Designing a minibinder for a VapC family toxin

A methionine on a helix of the target lies amid a patch of alanines, a valine and tyrosines, with acidic residues at one edge. The target is a type II toxin-antitoxin system VapC family toxin from Cyanophyceae, and the binder has 90 residues. All structures here are models, and computation alone decides whether a replacement helps, harms or leaves binding as it is.

Target sequence: MRVISTADLMEEAVNIALAYGISAYNASYVALSQQVGATLLTLDEKLVRAVAATSYNVRSFNDFTILPLPSV

Starting binder sequence: MSVALKFQKSLADAAKESGGDKEKFVDSAEDALDDLKEAVEEVKDEDDDYSRYLKALYKFAKLLLKDFKDGKDGLTPYEVAEYLGVIFFP

This is the structural model for those sequences.
């Protein structure tokens, strides 16, 4: 993974934050995950919902944890 | 010293001088943003990697500081300064 262009990262993060109404801090991690081709795992369910209809690969940490089961 | 590096140092200094006080940090960080904005204005009509980087840094840092003022992320002044230093100047 070469050095990610920080300009690309920051520009995408601003666009994500404004488009989906999430903080710049969270948007930077969403952008980074996309640029490195990784899944962003988070406990922030609002973040997951905010980008659920997009191509950004953000998933709830609860999809992978052993907790008392609600229905799926 | 590059403009971006001066900005990062100013944020680190602002966090240290604030002693964790949100208002003191914000006041000093906004001064640093104003200095960065002036540097961006000097190169805003150029179409090269440096000018693009400074514009992106300014827009992102401005939004991050606004979120901090609004309390969106629960970060401390130290965490804000460290995040911008670590993420963008490894």
């Amino acid at each position: 993974m070469r050095v990610i262009s920080t300009a690309d990262l920051m520009e995408e993060a601003v666009n994500i934050a404004l488009a989906y109404g999430i903080s710049a801090y969270n948007a930077s991690y969403v952008a980074l995950s996309q640029q490195v081709g990784a899944t962003l795992l988070t406990l922030d369910e609002k973040l997951v919902r905010a980008v659920a209809a997009t191509s950004y690969n953000v998933r709830s940490f609860n999809d992978f944890t052993i907790l008392p089961l609600p229905s799926v | 010293m590059s403009v971006a590096l001066k900005f990062q140092k100013s944020l680190a200094d602002a966090a240290k001088e604030s002693g964790g006080d949100k208002e003191k940090f914000v006041d000093s960080a906004e001064d640093a943003l104003d200095d960065l904005k002036e540097a961006v204005e000097e190169v805003k009509d150029e179409d090269d990697d440096y000018s693009r980087y400074l514009k992106a840094l300014y827009k992102f840092a401005k939004l991050l500081l606004k979120d901090f003022k609004d309390g969106k992320d629960g970060l401390t002044p130290y965490e804000v300064a460290e995040y911008l230093g670590v993420i963008f100047f490894p």

The binder meets the target through its third and fourth helices and nearby loops. Each variant is compared with the baseline, the best design so far, and its replacements carry forward only if it becomes the new baseline.

R52I+Y53I+Y83N is predicted to be very damaging, and yields no reliable complex. In the baseline, binder Arg52 forms salt bridges with target Asp8 and Glu11, Tyr53 rests on target Met10, and Tyr83 lies against target Tyr25 and Tyr29. Removing a charge and both rings probably strips away too much support.

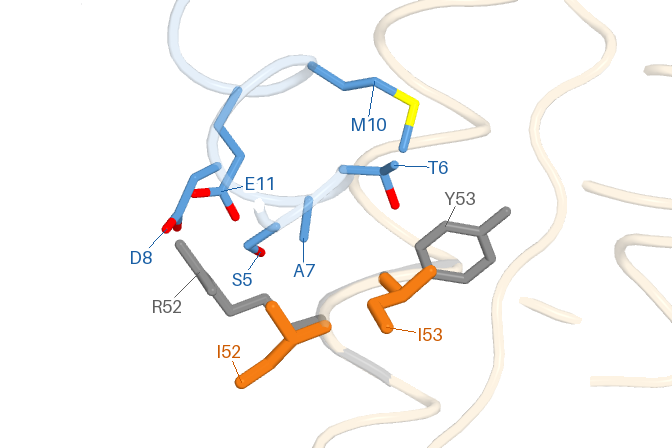
R52I and Y53I overlaid on the earlier pose near target Asp8, Met10 and Glu11, with old side chains gray, new ones orange and target residues blue. These views use one predicted model apiece and draw its polar contacts as dashes; the discussion ignores those that don't recur across predictions.

Predicted binding is reduced with L57V+L64M+D67S. These third-helix positions keep their partners, including the hydrogen bond from 67 to the backbone of target Ala24. Elsewhere, binder Ala56 loses target Glu11 and Phe88 loses target Leu9, suggesting a subtly poorer fit.

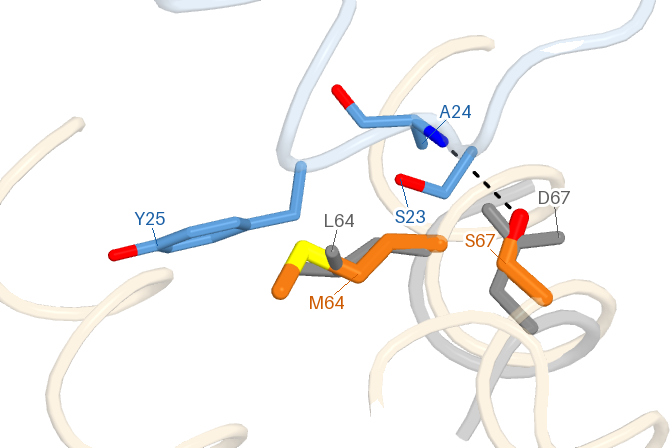
D67S and L64M beside target Ser23, Ala24 and Tyr25.

Y83F+I87Y is superior by the score and becomes the baseline. Binder Phe83 keeps a ring against target Tyr25 and Tyr29 while giving up the hydrogen bond to Ser28, so that bond appears dispensable. Binder Tyr87 finds no lasting partner, and the contacts leave the gain unexplained.

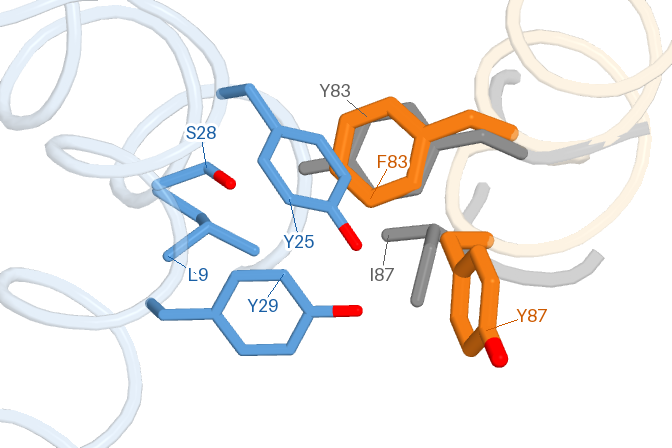
Y83F and I87Y with target Leu9, Tyr25, Ser28 and Tyr29.

A56M+D67Y+F88E is predicted to weaken binding severely, leaving the placement uncertain. Binder Ala56 normally sits against target Ala7 and Met10, where methionine may not fit. Tyrosine may disrupt the hydrogen bond from 67 to target Ala24, and glutamate offers a charge to nonpolar target Leu9 and Met10.

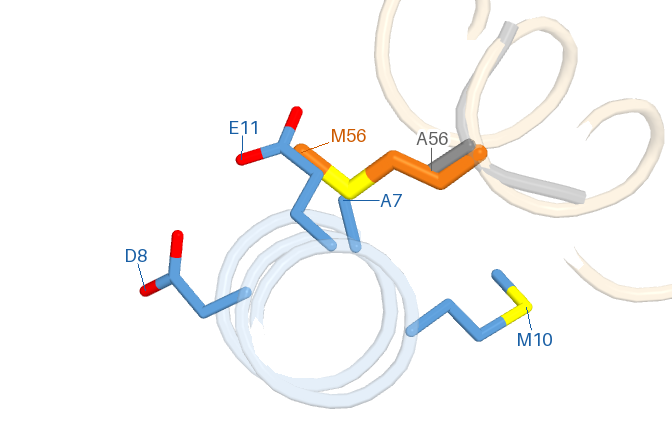
A56M superimposed on the earlier pose, near target Ala7 and Met10.

With K59I+F60V+K72L, predicted binding falls sharply and no dependable arrangement emerges. In the baseline, binder Lys59 grazes target Val14 and Lys72 touches Ser23, while Phe60 spans target Met10, Ala13, Val14, Ala24 and Ser28. Valine is probably too short to fill that hollow, although its effect is not isolated.

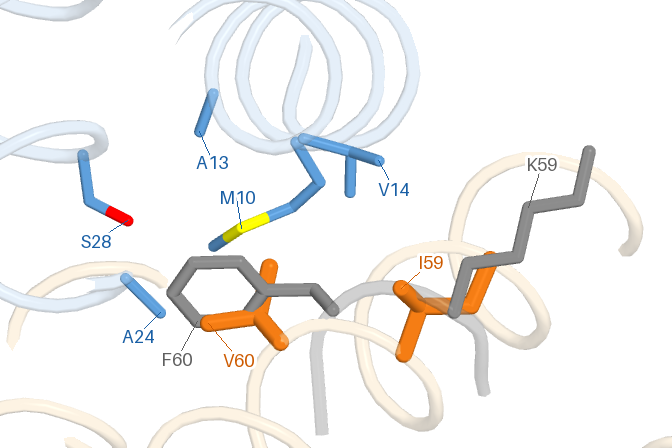
F60V and K59I with target Met10, Ala13, Val14, Ala24 and Ser28.

D73S+F88G is inferior by the score. Binder loop position 73 loses its hydrogen bond to target Ser23 and its contact with Tyr25, while glycine at 88 abandons target Leu9 and Met10. Binder Tyr87 now reaches target Met10 and Ser28, apparently without compensating.

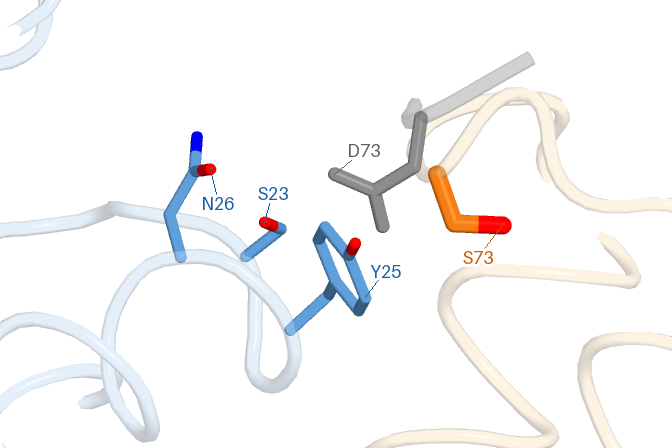
D73S near target Ser23, Tyr25 and Asn26.

S51A+Y87N is predicted to be advantageous and becomes the baseline, retaining Phe83. Neither binder position holds a persistent target contact before or after. Alanine may stabilize the third helix, but the interface itself offers no explanation.

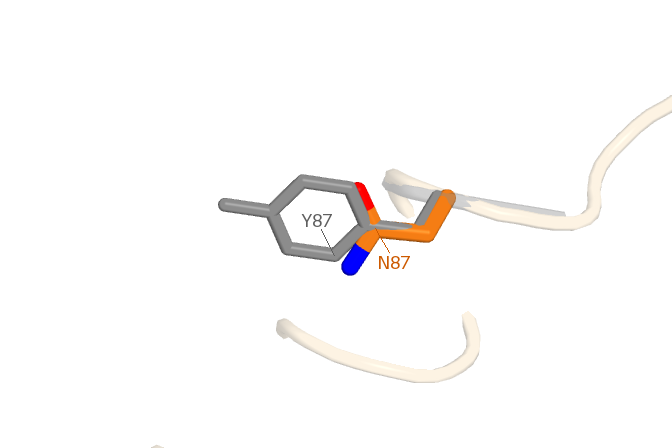
Y87N, with no target residue near enough to draw.

F60M+L75F+F89W is predicted to weaken binding. Binder Met60 still reaches target Met10 and Val14 but misses Ala13, Ala24 and Ser28, suggesting that a flexible chain covers this hollow less well than a ring. Binder Phe75 keeps the contact with target Tyr25, and Trp89 only brushes target Thr6.

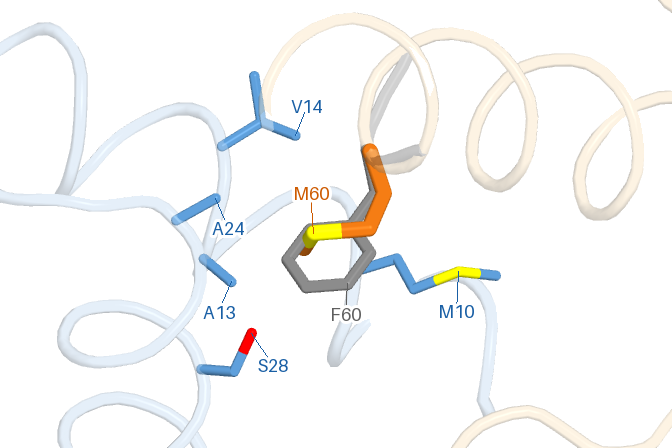
F60M among target Met10, Ala13, Val14, Ala24 and Ser28.

L57F+D67S+P90T is far inferior by the score. Binder Phe57 still meets target Met10, Ser67 keeps the bond to target Ala24, and position 90 loses only a glancing touch. However, binder Phe88 leaves target Thr6 and Leu9, and Arg52 leaves target Ala7. The bulkier ring at 57 may displace its neighbours.

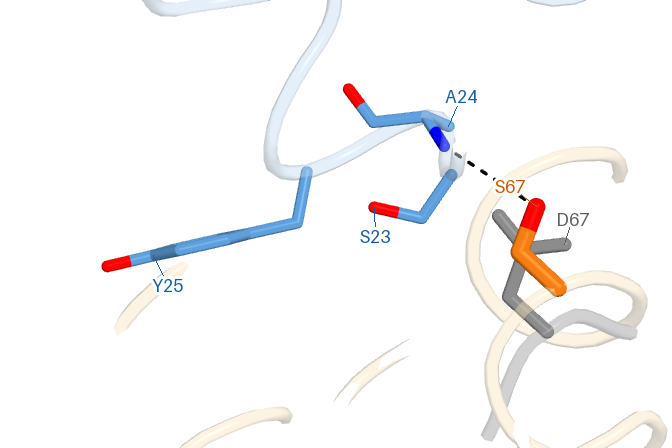
D67S next to target Ser23, Ala24 and Tyr25.

L5A+A12I+E82D is predicted to be tolerated, with binding essentially unchanged, and the baseline stays. These positions in the binder's first and fourth helices make no sustained target contact. Binder Pro90 gains target Val3 while Lys72 loses target Ser23.

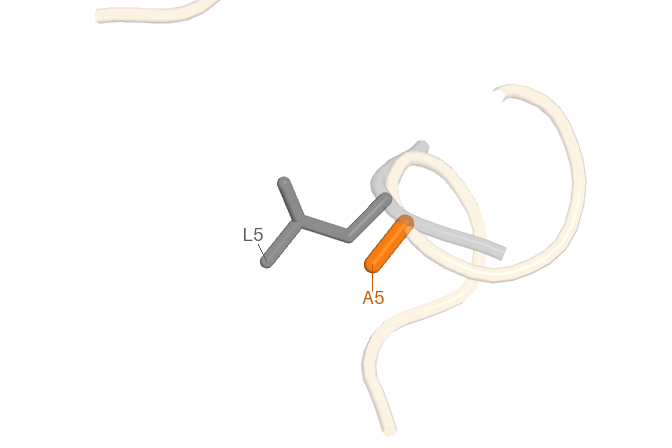
L5A, with no target residue within drawing range.

Predicted binding is greatly reduced by L64A+D73L+L75G. All three binder positions originally touch target Tyr25, and only 73 still does, now unable to hydrogen-bond to Ser23. Binder Phe83 also loses target Tyr29. Shortening both leucines probably dismantles the nonpolar cradle around target Tyr25.

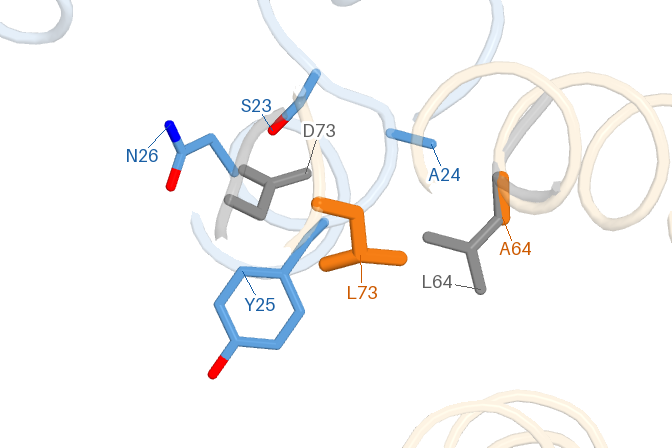
D73L and L64A facing target Ser23, Ala24, Tyr25 and Asn26.

D73G+F88H is predicted to be damaging. Glycine at binder position 73 loses the bond to target Ser23, and the more polar histidine at 88 fails to keep phenylalanine's hold on target Thr6, Leu9 and Met10. A new hydrogen bond from binder Lys72 to the backbone of target Gly21 seems insufficient recompense.

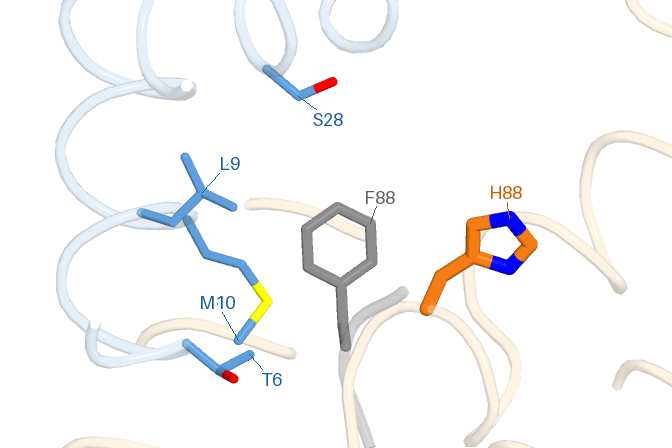
F88H with target Thr6, Leu9, Met10 and Ser28.

For L63D+D73L+F88W, predicted binding is much reduced, and the complex cannot be modelled with confidence. Aspartate puts a charge where binder Leu63 covers nonpolar target Val14 and Ala24. Leucine at 73 cannot bond to target Ser23, and tryptophan may be too large for the space Phe88 occupies.

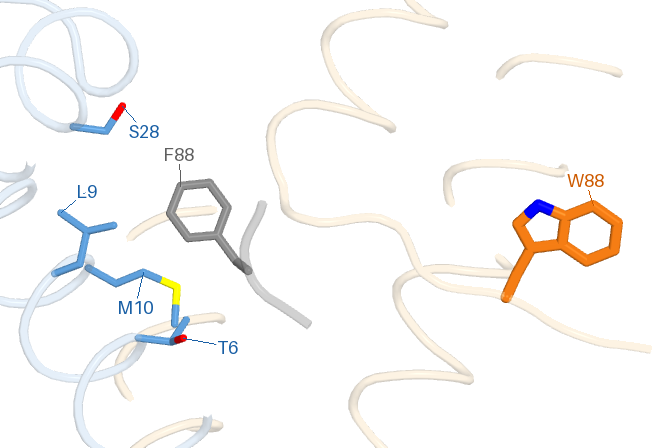
F88W placed on the earlier pose, by target Thr6, Leu9 and Met10.

R52E+F83A+F88L is predicted to weaken binding greatly. Reversing the charge at binder position 52 trades salt bridges with target Asp8 and Glu11 for likely repulsion from Glu11. Binder Ala83 no longer reaches target Tyr29, and Leu88 keeps none of the ring's steady contacts.

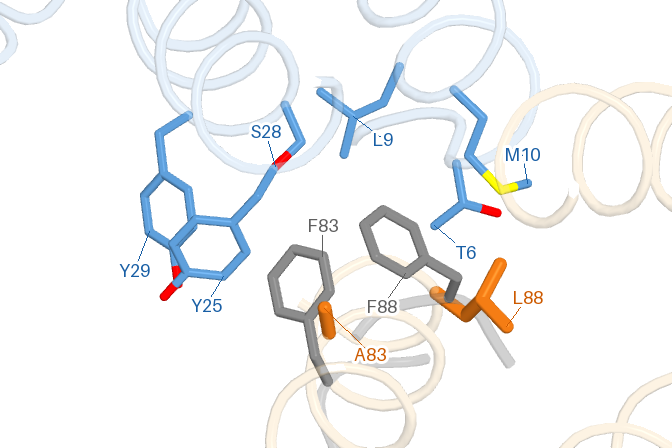
F88L and F83A with target Thr6, Leu9, Met10, Tyr25 and Tyr29.

A56V+F60S ranks far below the baseline by the score and gives no trustworthy binding arrangement. Branched valine may crowd target Ala7, Met10 and Glu11, which binder Ala56 approaches closely. Small, polar serine would leave the hollow under Phe60 largely empty.

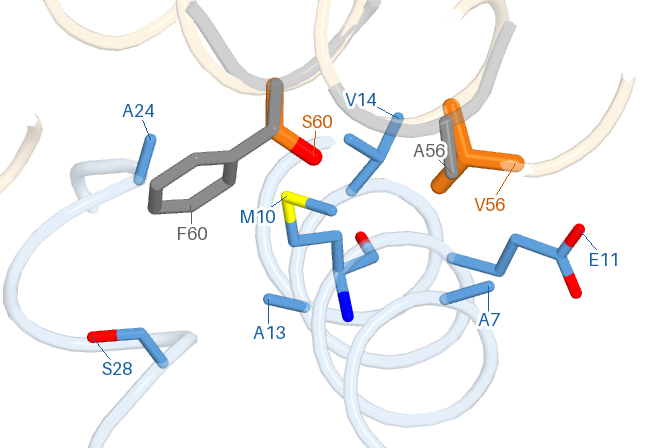
F60S and A56V mapped onto the earlier pose, near target Ala7, Met10, Val14 and Ala24.

A56V+L63N is predicted to be highly damaging, with the binder's position again unresolved. Binder Phe60 is intact here, so crowding at 56, a polar amide against target Val14 and Ala24, or both may be responsible.

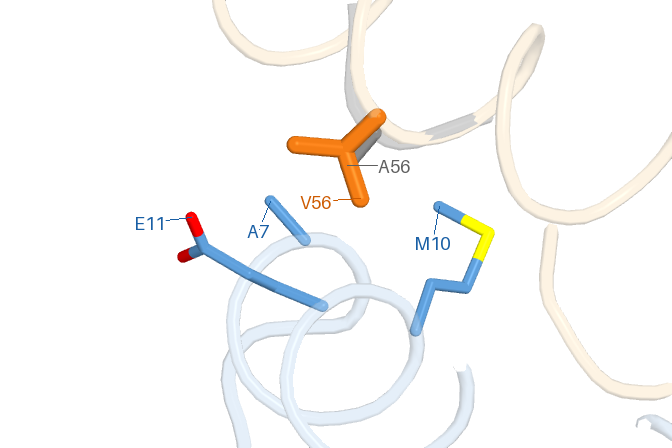
A56V beside target Ala7, Met10 and Glu11.

With Y50V+F83L, predicted binding is reduced. Binder position 50 loses a faint contact with target Val3. Leucine at 83 merely skims target Tyr25 and Ser28 and misses Tyr29, suggesting that nonpolar character cannot replace a ring's reach and flat face.

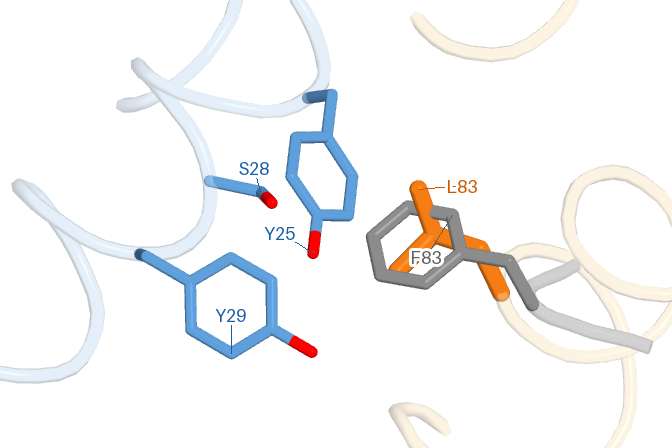
F83L near target Tyr25, Ser28 and Tyr29.

L5A+K59R+F89P is predicted to strengthen binding and becomes the baseline. Binder Arg59 lies against target Val14, which lysine only grazed, and the backbone at Pro89 gains a hydrogen bond to target Thr6. Binder Ala5 stays clear of the target. The new contacts plausibly outweigh those lost by binder Asp49 and Tyr53, though no single replacement can be credited.

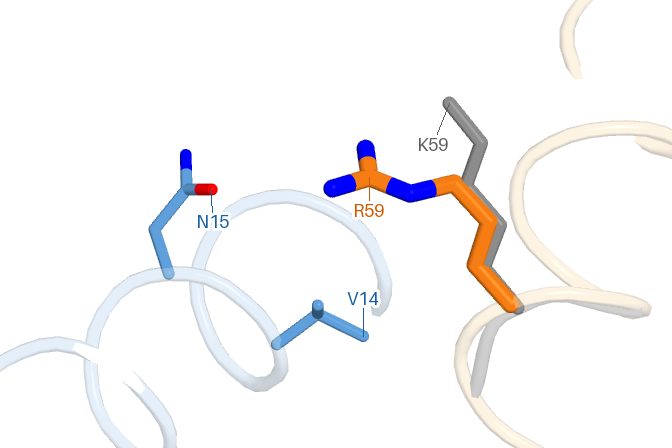
K59R with target Val14 and Asn15.

This last baseline is the best design overall, carrying L5A+S51A+K59R+Y83F+I87N+F89P. It is far superior to the start by the score, and its interface is predicted with confidence.

Final binder sequence: MSVAAKFQKSLADAAKESGGDKEKFVDSAEDALDDLKEAVEEVKDEDDDYARYLKALYRFAKLLLKDFKDGKDGLTPYEVAEFLGVNFPP

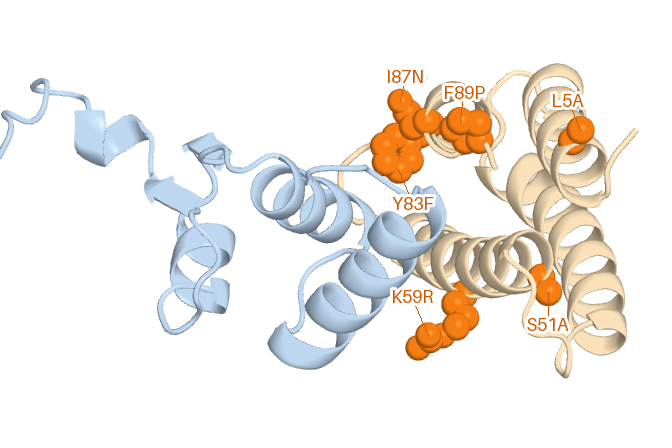
The final complex, with the target pale blue, the binder pale orange and side chains that differ from the start as orange spheres.

For this target, the predictions favor a close-fitting nonpolar core, though every inference rests on grouped replacements. Phenylalanine suits binder position 60 in the hollow beside target Met10, position 83 against target Tyr25 and Tyr29, and position 88 against target Thr6, Leu9 and Met10. Binder Tyr53 and Leu57 also cover the methionine, Leu63 covers target Val14 and Ala24, Leu64 and Leu75 cradle target Tyr25, and a small alanine suits position 56.

At the rim, the models favor binder Arg52 opposite target Asp8 and Glu11, Asp73 bonded to target Ser23, and Asp67 bonded to the backbone of target Ala24. Binder Arg59 and Pro89 accompany a further predicted gain. The changes to avoid are shrinking the core rings, enlarging position 56, putting polar groups at 63 or 88, and facing the target's acidic edge with a negative charge.